# Nanobody substitutions against a Methyloligella Hpt domain protein

The target is an Hpt domain protein from Methyloligella: MPTPSDSVRRAEAAVEALSPSFRAWLGEEVQALVEACRAAETEDFSIESRQGIYLSAHTLKGQASTLGQPQIAKLAASLCRLLGHWRPSEDYRELAAEHVAAIDGVYRRNDPEIANRLAYALVQEMNRRTDALLDAPAESE

Starting nanobody, numbered sequentially along the chain: QVQLQESGGGLVQAGGSLRLSCAVSGIILSTYFNYWYRQAPGKQRELVAIITRSGLTVYADSAKGRFTISRDNTKNTVYLQMDNLKPEDTAVYYCNADRFSDDYWGQGTQVTVSS

Modelled complex:
């Protein structure tokens, strides 16, 4: 078995060598999420189209922090929560689309200072609005 | 057709103020992230301020405390109030509306700050 020192050294070298590949890989997942969201909008967020969003969001939730984007992982987790407690309404559809826009907006900002500030603000706002929506009484008929 | 039209630039003495406007047609601006960028001669375009779809604001350090981004959804217009201007703020200022792969830019407005 490799020693902890060897494993850490190898992982750090691989991360540095793959930094451009990290961004490209993350970008592909963000693009897939965006495309899934567009498809869902044309289908009024059908069950099938929401599954497409969920697949991409779940991948980002699980991978983005390891790829250096923990705020995208948090946004994706909030989106997964919203999709997992889905109640069909315009408020749910709008908030799902706003999560996707937030993830895309954070990903597209290359300035680390601005990206961190934007990401922190968006995580707080998305979590707050998702909590409020999930805590609201269900509308009858 | 989507159109973003900046205005409000011009020549101002250091310490002065300008208010830039970006009037937008063809899209609903509040459904986009709205940005102000600037580009000085020979330099790369840099982000100045962001207003999010929900109205939260974020600023670059160079703008913080001096510039204020705002949006009037009824006029479909985003603004940049620039106070205590310095010669280093001299640049062409661009507004940008960004959502997914929709990425719209204005033509820019010149701001020149003299000593």
């Amino acid at each position: 078995m490799p020693t902890p020192s060897d494993s850490v050294r190898r992982a750090e070298a691989a991360v540095e060598a793959l930094s451009p590949s990290f961004r490209a890989w993350l970008g592909e997942e963000v693009q897939a999420l965006v495309e899934a969201c567009r498809a869902a909008e044309t289908e009024d967020f059908s069950i099938e189209s929401r599954q497409g969003i969920y697949l991409s969001a779940h991948t980002l939730k699980g991978q983005a922090s390891t790829l250096g984007q923990p705020q995208i992982a948090k946004l994706a987790a909030s989106l997964c929560r919203l999709l997992g407690h889905w109640r069909p309404s315009e408020d749910y559809r709008e908030l799902a689309a706003e999560h996707v826009a937030a993830i895309d907006g954070v990903y597209r900002r290359n300035d680390p200072e601005i990206a961190n500030r934007l990401a922190y603000a968006l995580v707080q706002e998305m979590n707050r609005r998702t909590d409020a929506l999930l805590d609201a009484p269900a509308e009858s008929e | 057709q989507v159109q973003l039209q900046e205005s409000g630039g011009g020549l101002v003495q250091a310490g002065g103020s300008l208010r830039l406007s970006c009037a937008v047609s063809g899209i609903i601006l509040s459904t986009y992230f709205n940005y102000w960028y600037r580009q000085a001669p020979g330099k790369q375009r840099e982000l100045v301020a962001i207003i999010t779809r929900s109205g939260l604001t974020v600023y670059a350090d160079s703008a913080k405390g001096r510039f204020t981004i705002s949006r009037d959804n009824t006029k479909n217009t985003v603004y940049l109030q620039m106070d205590n201007l310095k010669p280093e703020d001299t640049a062409v200022y661009y507004c940008n509306a960004d959502r997914f792969s929709d990425d719209y830019w204005g033509q820019g407005t010149q701001v020149t700050v003299s000593s």

All structures and binding outcomes here are computational predictions, not measurements.

1. The first variant changes binder Phe33 to Arg in CDR1. The starting design has no reliable placement on the target, so Phe33 has no assignable contacts. The substitution probably leaves the nanobody binding less tightly, according to the prediction, and the starting design remains the current lead. The variant cannot be placed reliably either, so contacts offer no explanation.

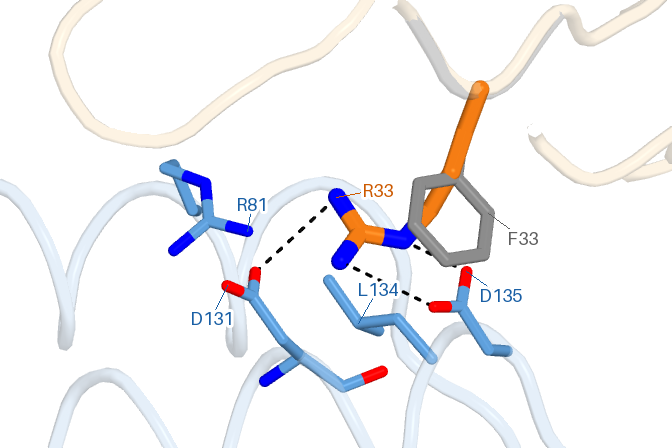
Phe33 to Arg, with the old binder laid onto the new pose, showing the old side chain in gray, the new one in orange, and target Arg81, Asp131, Leu134 and Asp135 in blue. Here and below, any dashes link polar atoms that lie close in one sampled model; the text counts only contacts that most of the models share.

2. This variant combines Ser54 to Glu in CDR2 with Phe100 to Leu in CDR3, neither of which has defined contacts in the current lead. In terms of predicted binding, the pair is a step backward and is dropped. The binding mode stays uncertain, and the loss cannot be assigned to either substitution.

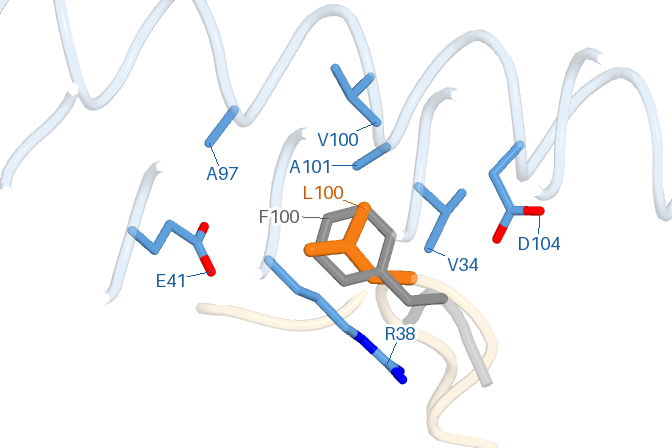
Phe100 to Leu, with target residues including Val34, Arg38, Val100 and Ala101.

3. Arg53 to Ser replaces a CDR2 residue whose partners are likewise undefined. What this variant does to predicted binding is improve it, and it becomes the current lead. The nanobody now has a defined placement, with Ser53 grazing target Glu98. So light a contact suggests that the benefit comes from removing a bulky side chain that hindered docking.

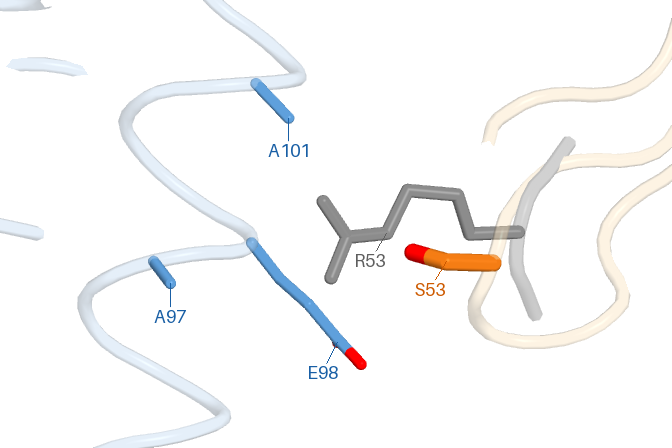
Arg53 to Ser, with target Ala97, Glu98 and Ala101.

4. Ile50 to Arg alters a CDR2 residue that rests against target Leu118. In our computational screen, this substitution is predicted to weaken binding greatly, and Ile50 stays. The variant no longer docks convincingly, probably because a long, charged side chain is a poor partner for a hydrophobic spot on a helix.

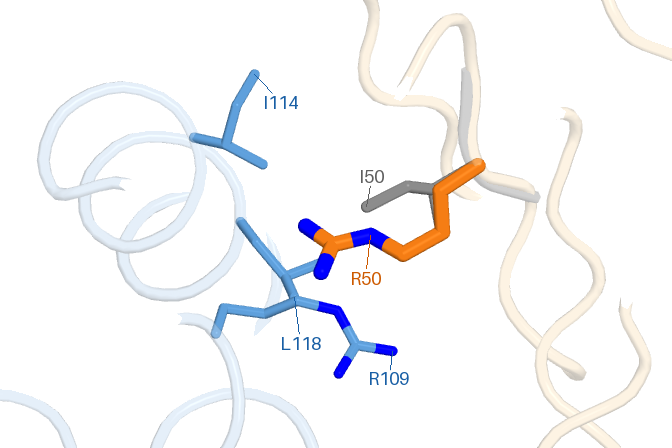
Ile50 to Arg, with the variant laid onto the earlier design's pose beside target Arg109, Ile114 and Leu118.

5. Asp102 to Trp replaces a CDR3 residue that forms a salt bridge with target Arg38. The modelled variant probably binds about as tightly as the current lead, and it is not carried forward. Trp102 lies against the same arginine, so contact with the broad indole ring may make up for the lost charge pair.

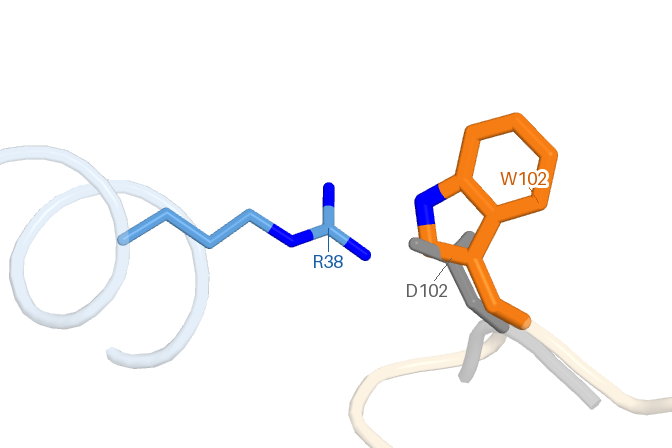
Asp102 to Trp, with target Arg38.

6. Phe100 to Pro changes a CDR3 residue nestled among target Val34, Cys37, Arg38, Ala97, Val100 and Ala101. For predicted binding, this is a large step backward, and Phe100 is retained. The variant has no dependable placement. Proline probably cannot fill this mostly hydrophobic patch between helices as the phenyl ring does, and it may also distort the loop.

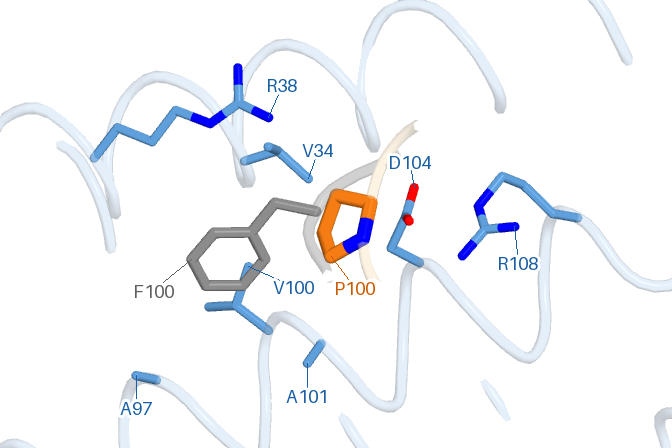
Phe100 to Pro, with target residues including Val34, Arg38, Ala97, Val100 and Ala101.

7. Phe33 to Gly removes a CDR1 side chain that now sits against target Ala101 and Leu122. The predicted effect is to reduce binding relative to the current lead, which keeps Phe33. The docking becomes uncertain. Glycine likely leaves those nonpolar target residues uncovered while making the binder backbone more flexible.

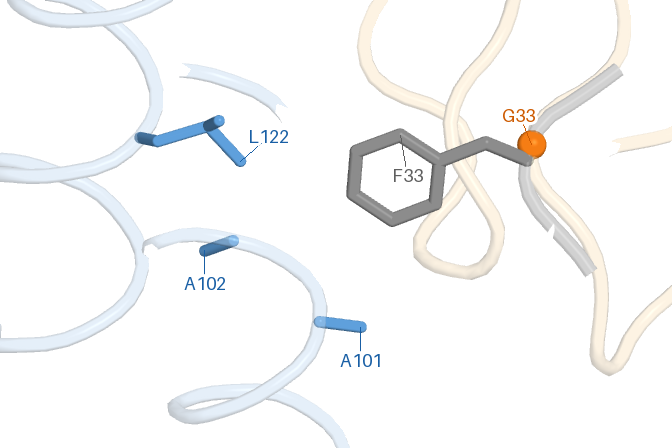
Phe33 to Gly, with target Ala101, Ala102 and Leu122.

8. Tyr32 to His changes a CDR1 residue that makes no consistent contact with the target. Our screen predicts stronger binding, and His32 joins Ser53 in the current lead. The histidine has no steady partner on the target either, so direct contacts do not explain the gain. An effect on loop shape next to binder Phe33 is possible.

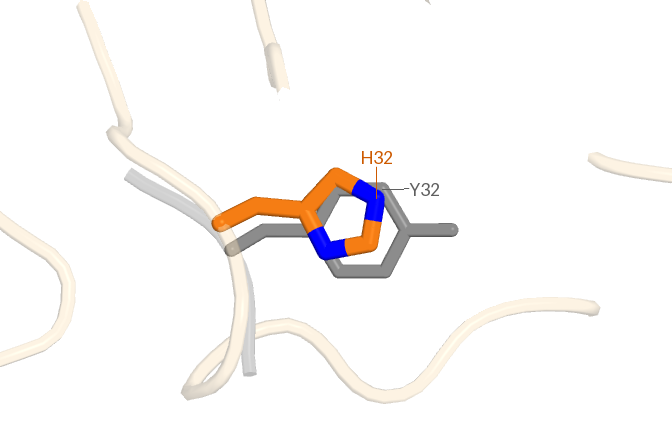
Tyr32 to His, with no target residue close enough to be drawn.

9. This variant pairs Ile50 to Trp with Ser53 to Tyr, both in CDR2. In the current lead, Ile50 lightly touches target Arg109, Ile114 and Leu118, while Ser53 grazes target Glu98. The pair is expected to leave the nanobody binding far less tightly and is discarded. No clear binding mode remains. Either large ring could crowd the interface, but their effects cannot be separated.

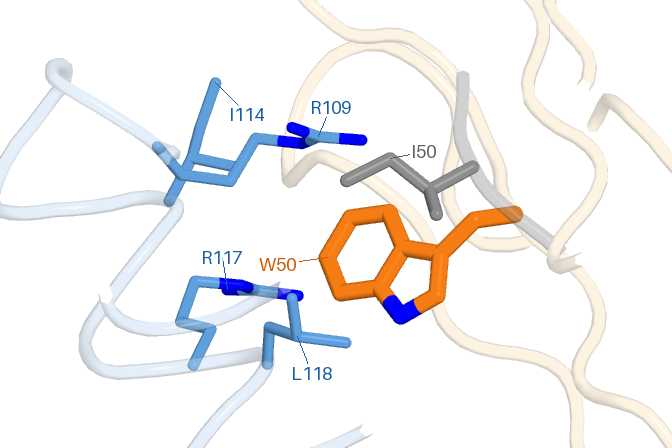
Ile50 to Trp, with target Arg109, Ile114, Arg117 and Leu118.

10. Ser101 to Asp alters a CDR3 residue in marginal contact with target Gln31, Asp104 and Arg108. In terms of computed binding, it is a step back from the current lead, so Ser101 stays. Asp101 forms a salt bridge with target Arg38, while binder Asp102 loses its own bridge to that residue. The added charge seems merely to take over an existing pairing, and it may be repelled by target Asp104.

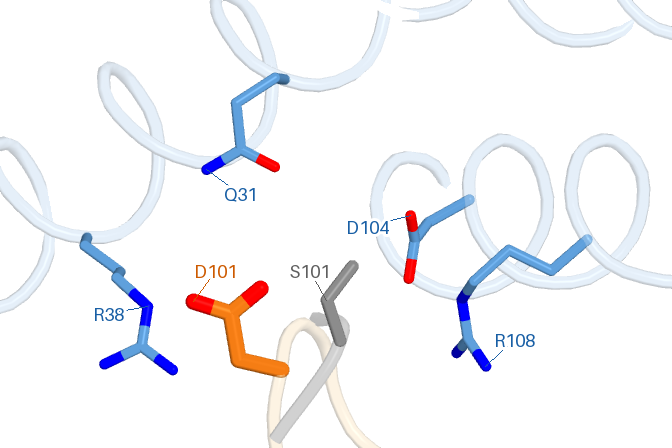
Ser101 to Asp, with target Gln31, Arg38, Asp104 and Arg108.

11. Ser54 to Val and Leu56 to Val come together in CDR2. Ser54 only brushes target Glu98, Glu125 and Arg129, and Leu56 rests on target Ala121, Leu122 and Glu125. What this variant does to predicted binding is improve it greatly, and both substitutions enter the current lead. Val54 packs against target Glu98, Glu125, Met126 and Arg129, with a backbone hydrogen bond to Arg129, while Val56 keeps the leucine's partners. Elsewhere, binder Val58 gains contact with target Ile114, and binder Tyr35 loses its hydrogen bond to target Arg109. The compact valines probably seat CDR2 more snugly along the helix, though neither can be credited alone.

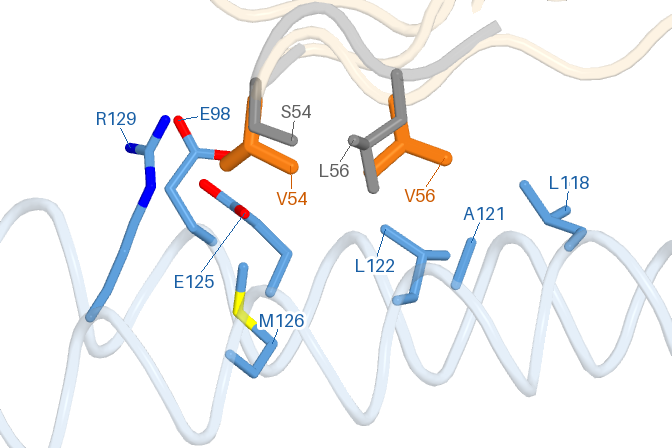
Ser54 to Val and Leu56 to Val, with target residues including Glu98, Ala121, Leu122, Glu125, Met126 and Arg129.

12. Tyr35 to Phe in CDR1 and Tyr59 to Phe in CDR2 each remove a hydroxyl. Tyr35 lies against target Arg109, and Tyr59 makes a backbone hydrogen bond to target Arg117. In our screen, the pair is predicted to leave binding essentially unchanged, and it is not adopted. Both contacts persist, suggesting that neither depends on a hydroxyl.

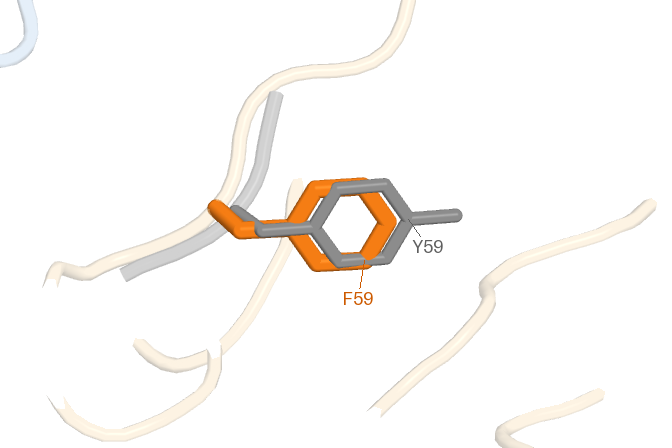
Tyr59 to Phe, with no target residue near enough to be shown.

13. Tyr59 to Met replaces the ring of the CDR2 residue that has the backbone hydrogen bond to target Arg117. As modelled, this probably leaves the nanobody binding just as tightly, and the current lead stands. Met59 makes the same bond, which fits a position where the main chain matters more than the side chain.

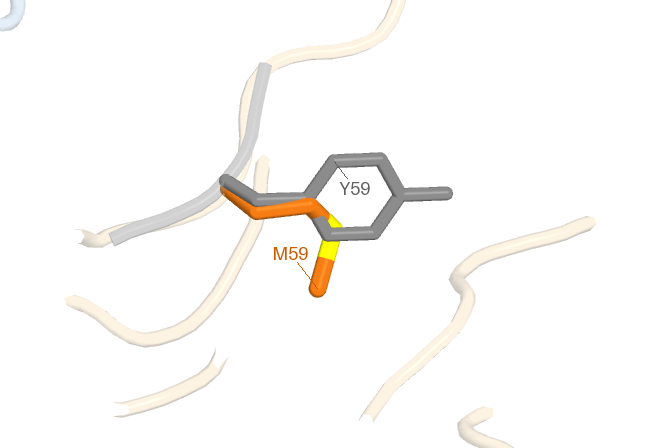
Tyr59 to Met, with no target residue within drawing range.

14. This variant combines Phe33 to Pro in CDR1 with Ile50 to Val in CDR2. Phe33 covers target Ala101, Gly105 and Leu122, and Ile50 lightly contacts target Arg109, Ile114 and Leu118. In predicted binding, the pair falls far behind the current lead and is dropped. Pro33 has no steady target contact, and Val50 only just reaches target Leu118. New links appear elsewhere: a hydrogen bond from binder Tyr35 and a salt bridge from binder Asp98 to target Arg109, and a backbone hydrogen bond between binder Phe100 and target Asp104. These polar gains apparently do not offset the lost nonpolar packing.

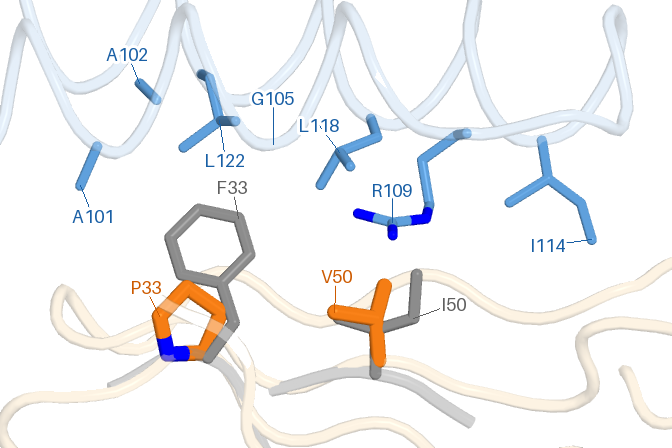
Phe33 to Pro and Ile50 to Val, with target residues including Ala101, Gly105, Arg109, Leu118 and Leu122.

15. Thr52 to Gly removes a CDR2 side chain that presses on target Leu122. Its predicted effect is to reduce binding sharply, so Thr52 is kept. Gly52 makes no lasting target contact, and binder Ser53 loses the hydrogen bond to target Glu98 that it has in the current lead. Binder Phe33 gains contacts with target Ala102 and Leu118, and binder Asp98 no longer sits close to the like-charged target Asp104, but these shifts seem insufficient. Threonine probably both covers the leucine and holds CDR2 in shape.

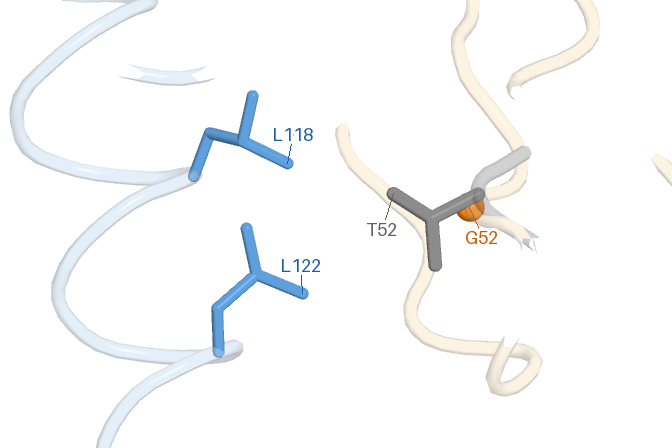
Thr52 to Gly, with target Leu118 and Leu122.

16. Phe33 to Ile in CDR1 is paired with Ile50 to Asn in CDR2. The phenylalanine lies on target Ala101, Gly105 and Leu122, and the original isoleucine skims target Arg109, Ile114 and Leu118. Our screen predicts much weaker binding, and the current lead is unchanged. The variant cannot be placed with confidence. Losing the flat ring, putting a polar amide beside hydrophobic target residues, or both could be responsible.

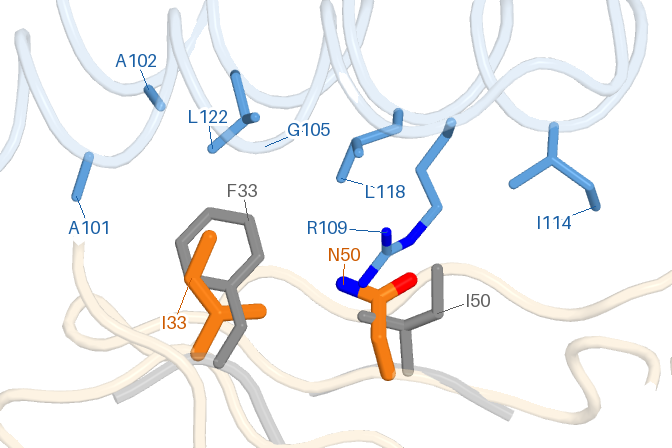
Phe33 to Ile and Ile50 to Asn, with target residues including Ala101, Gly105, Ile114, Leu118 and Leu122.

The best design overall carries Tyr32 to His, Arg53 to Ser, Ser54 to Val and Leu56 to Val. It is predicted to bind far better than the starting nanobody, and its interface is modelled with confidence.

Final sequence: QVQLQESGGGLVQAGGSLRLSCAVSGIILSTHFNYWYRQAPGKQRELVAIITSVGVTVYADSAKGRFTISRDNTKNTVYLQMDNLKPEDTAVYYCNADRFSDDYWGQGTQVTVSS

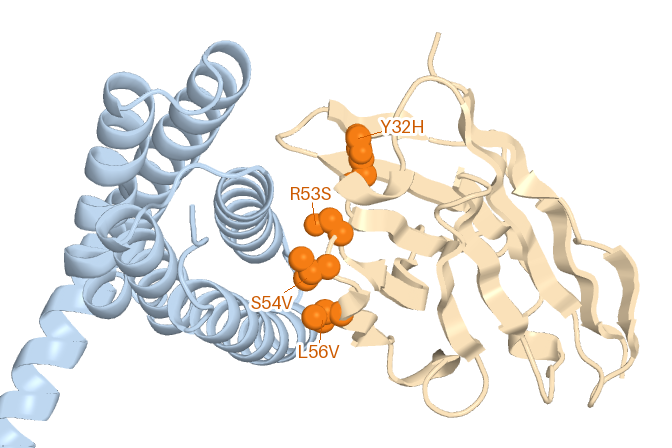
The final complex, with the target in pale blue, the binder in pale orange, and the side chains that differ from the start as orange spheres.

The predictions favor a binder that covers the nonpolar faces of this target's helices. Binder Phe100 occupies the patch around target Val34, Cys37, Val100 and Ala101, and binder Phe33 lies over target Ala101, Gly105 and Leu122. Both positions appear to need a large, flat hydrophobic side chain, since every variant replacing either has weaker predicted binding.

In CDR2, the predictions favor compact side chains: Thr52 against target Leu122, Ser53 hydrogen bonded to target Glu98, and the pair Val54 and Val56 along the target helix from Ala121 to Arg129. Binder Ile50 is best kept hydrophobic and of similar size, although its contacts are light. Binder Leu47 and Val58, which are untested, extend the packing to target Ile114.

Polar contacts surround this core. Binder Asp102, Asp98 and Asp61 form salt bridges with target Arg38, Arg108 and Arg117, respectively, and binder Arg99 pairs with target Glu41. Binder Ser101 hydrogen bonds to target Arg108, as binder Tyr37 does to target Arg109. There is some latitude here, as the binder tolerates Trp at 102, Phe at 35, and Phe or Met at 59 without a predicted gain.

The predictions disfavor glycine at binder positions 33 and 52, proline at 100, arginine at 33, 50 and 53, and an extra aspartate at 101. Bulky aromatics at 50 and 53 are also disfavored, at least in combination.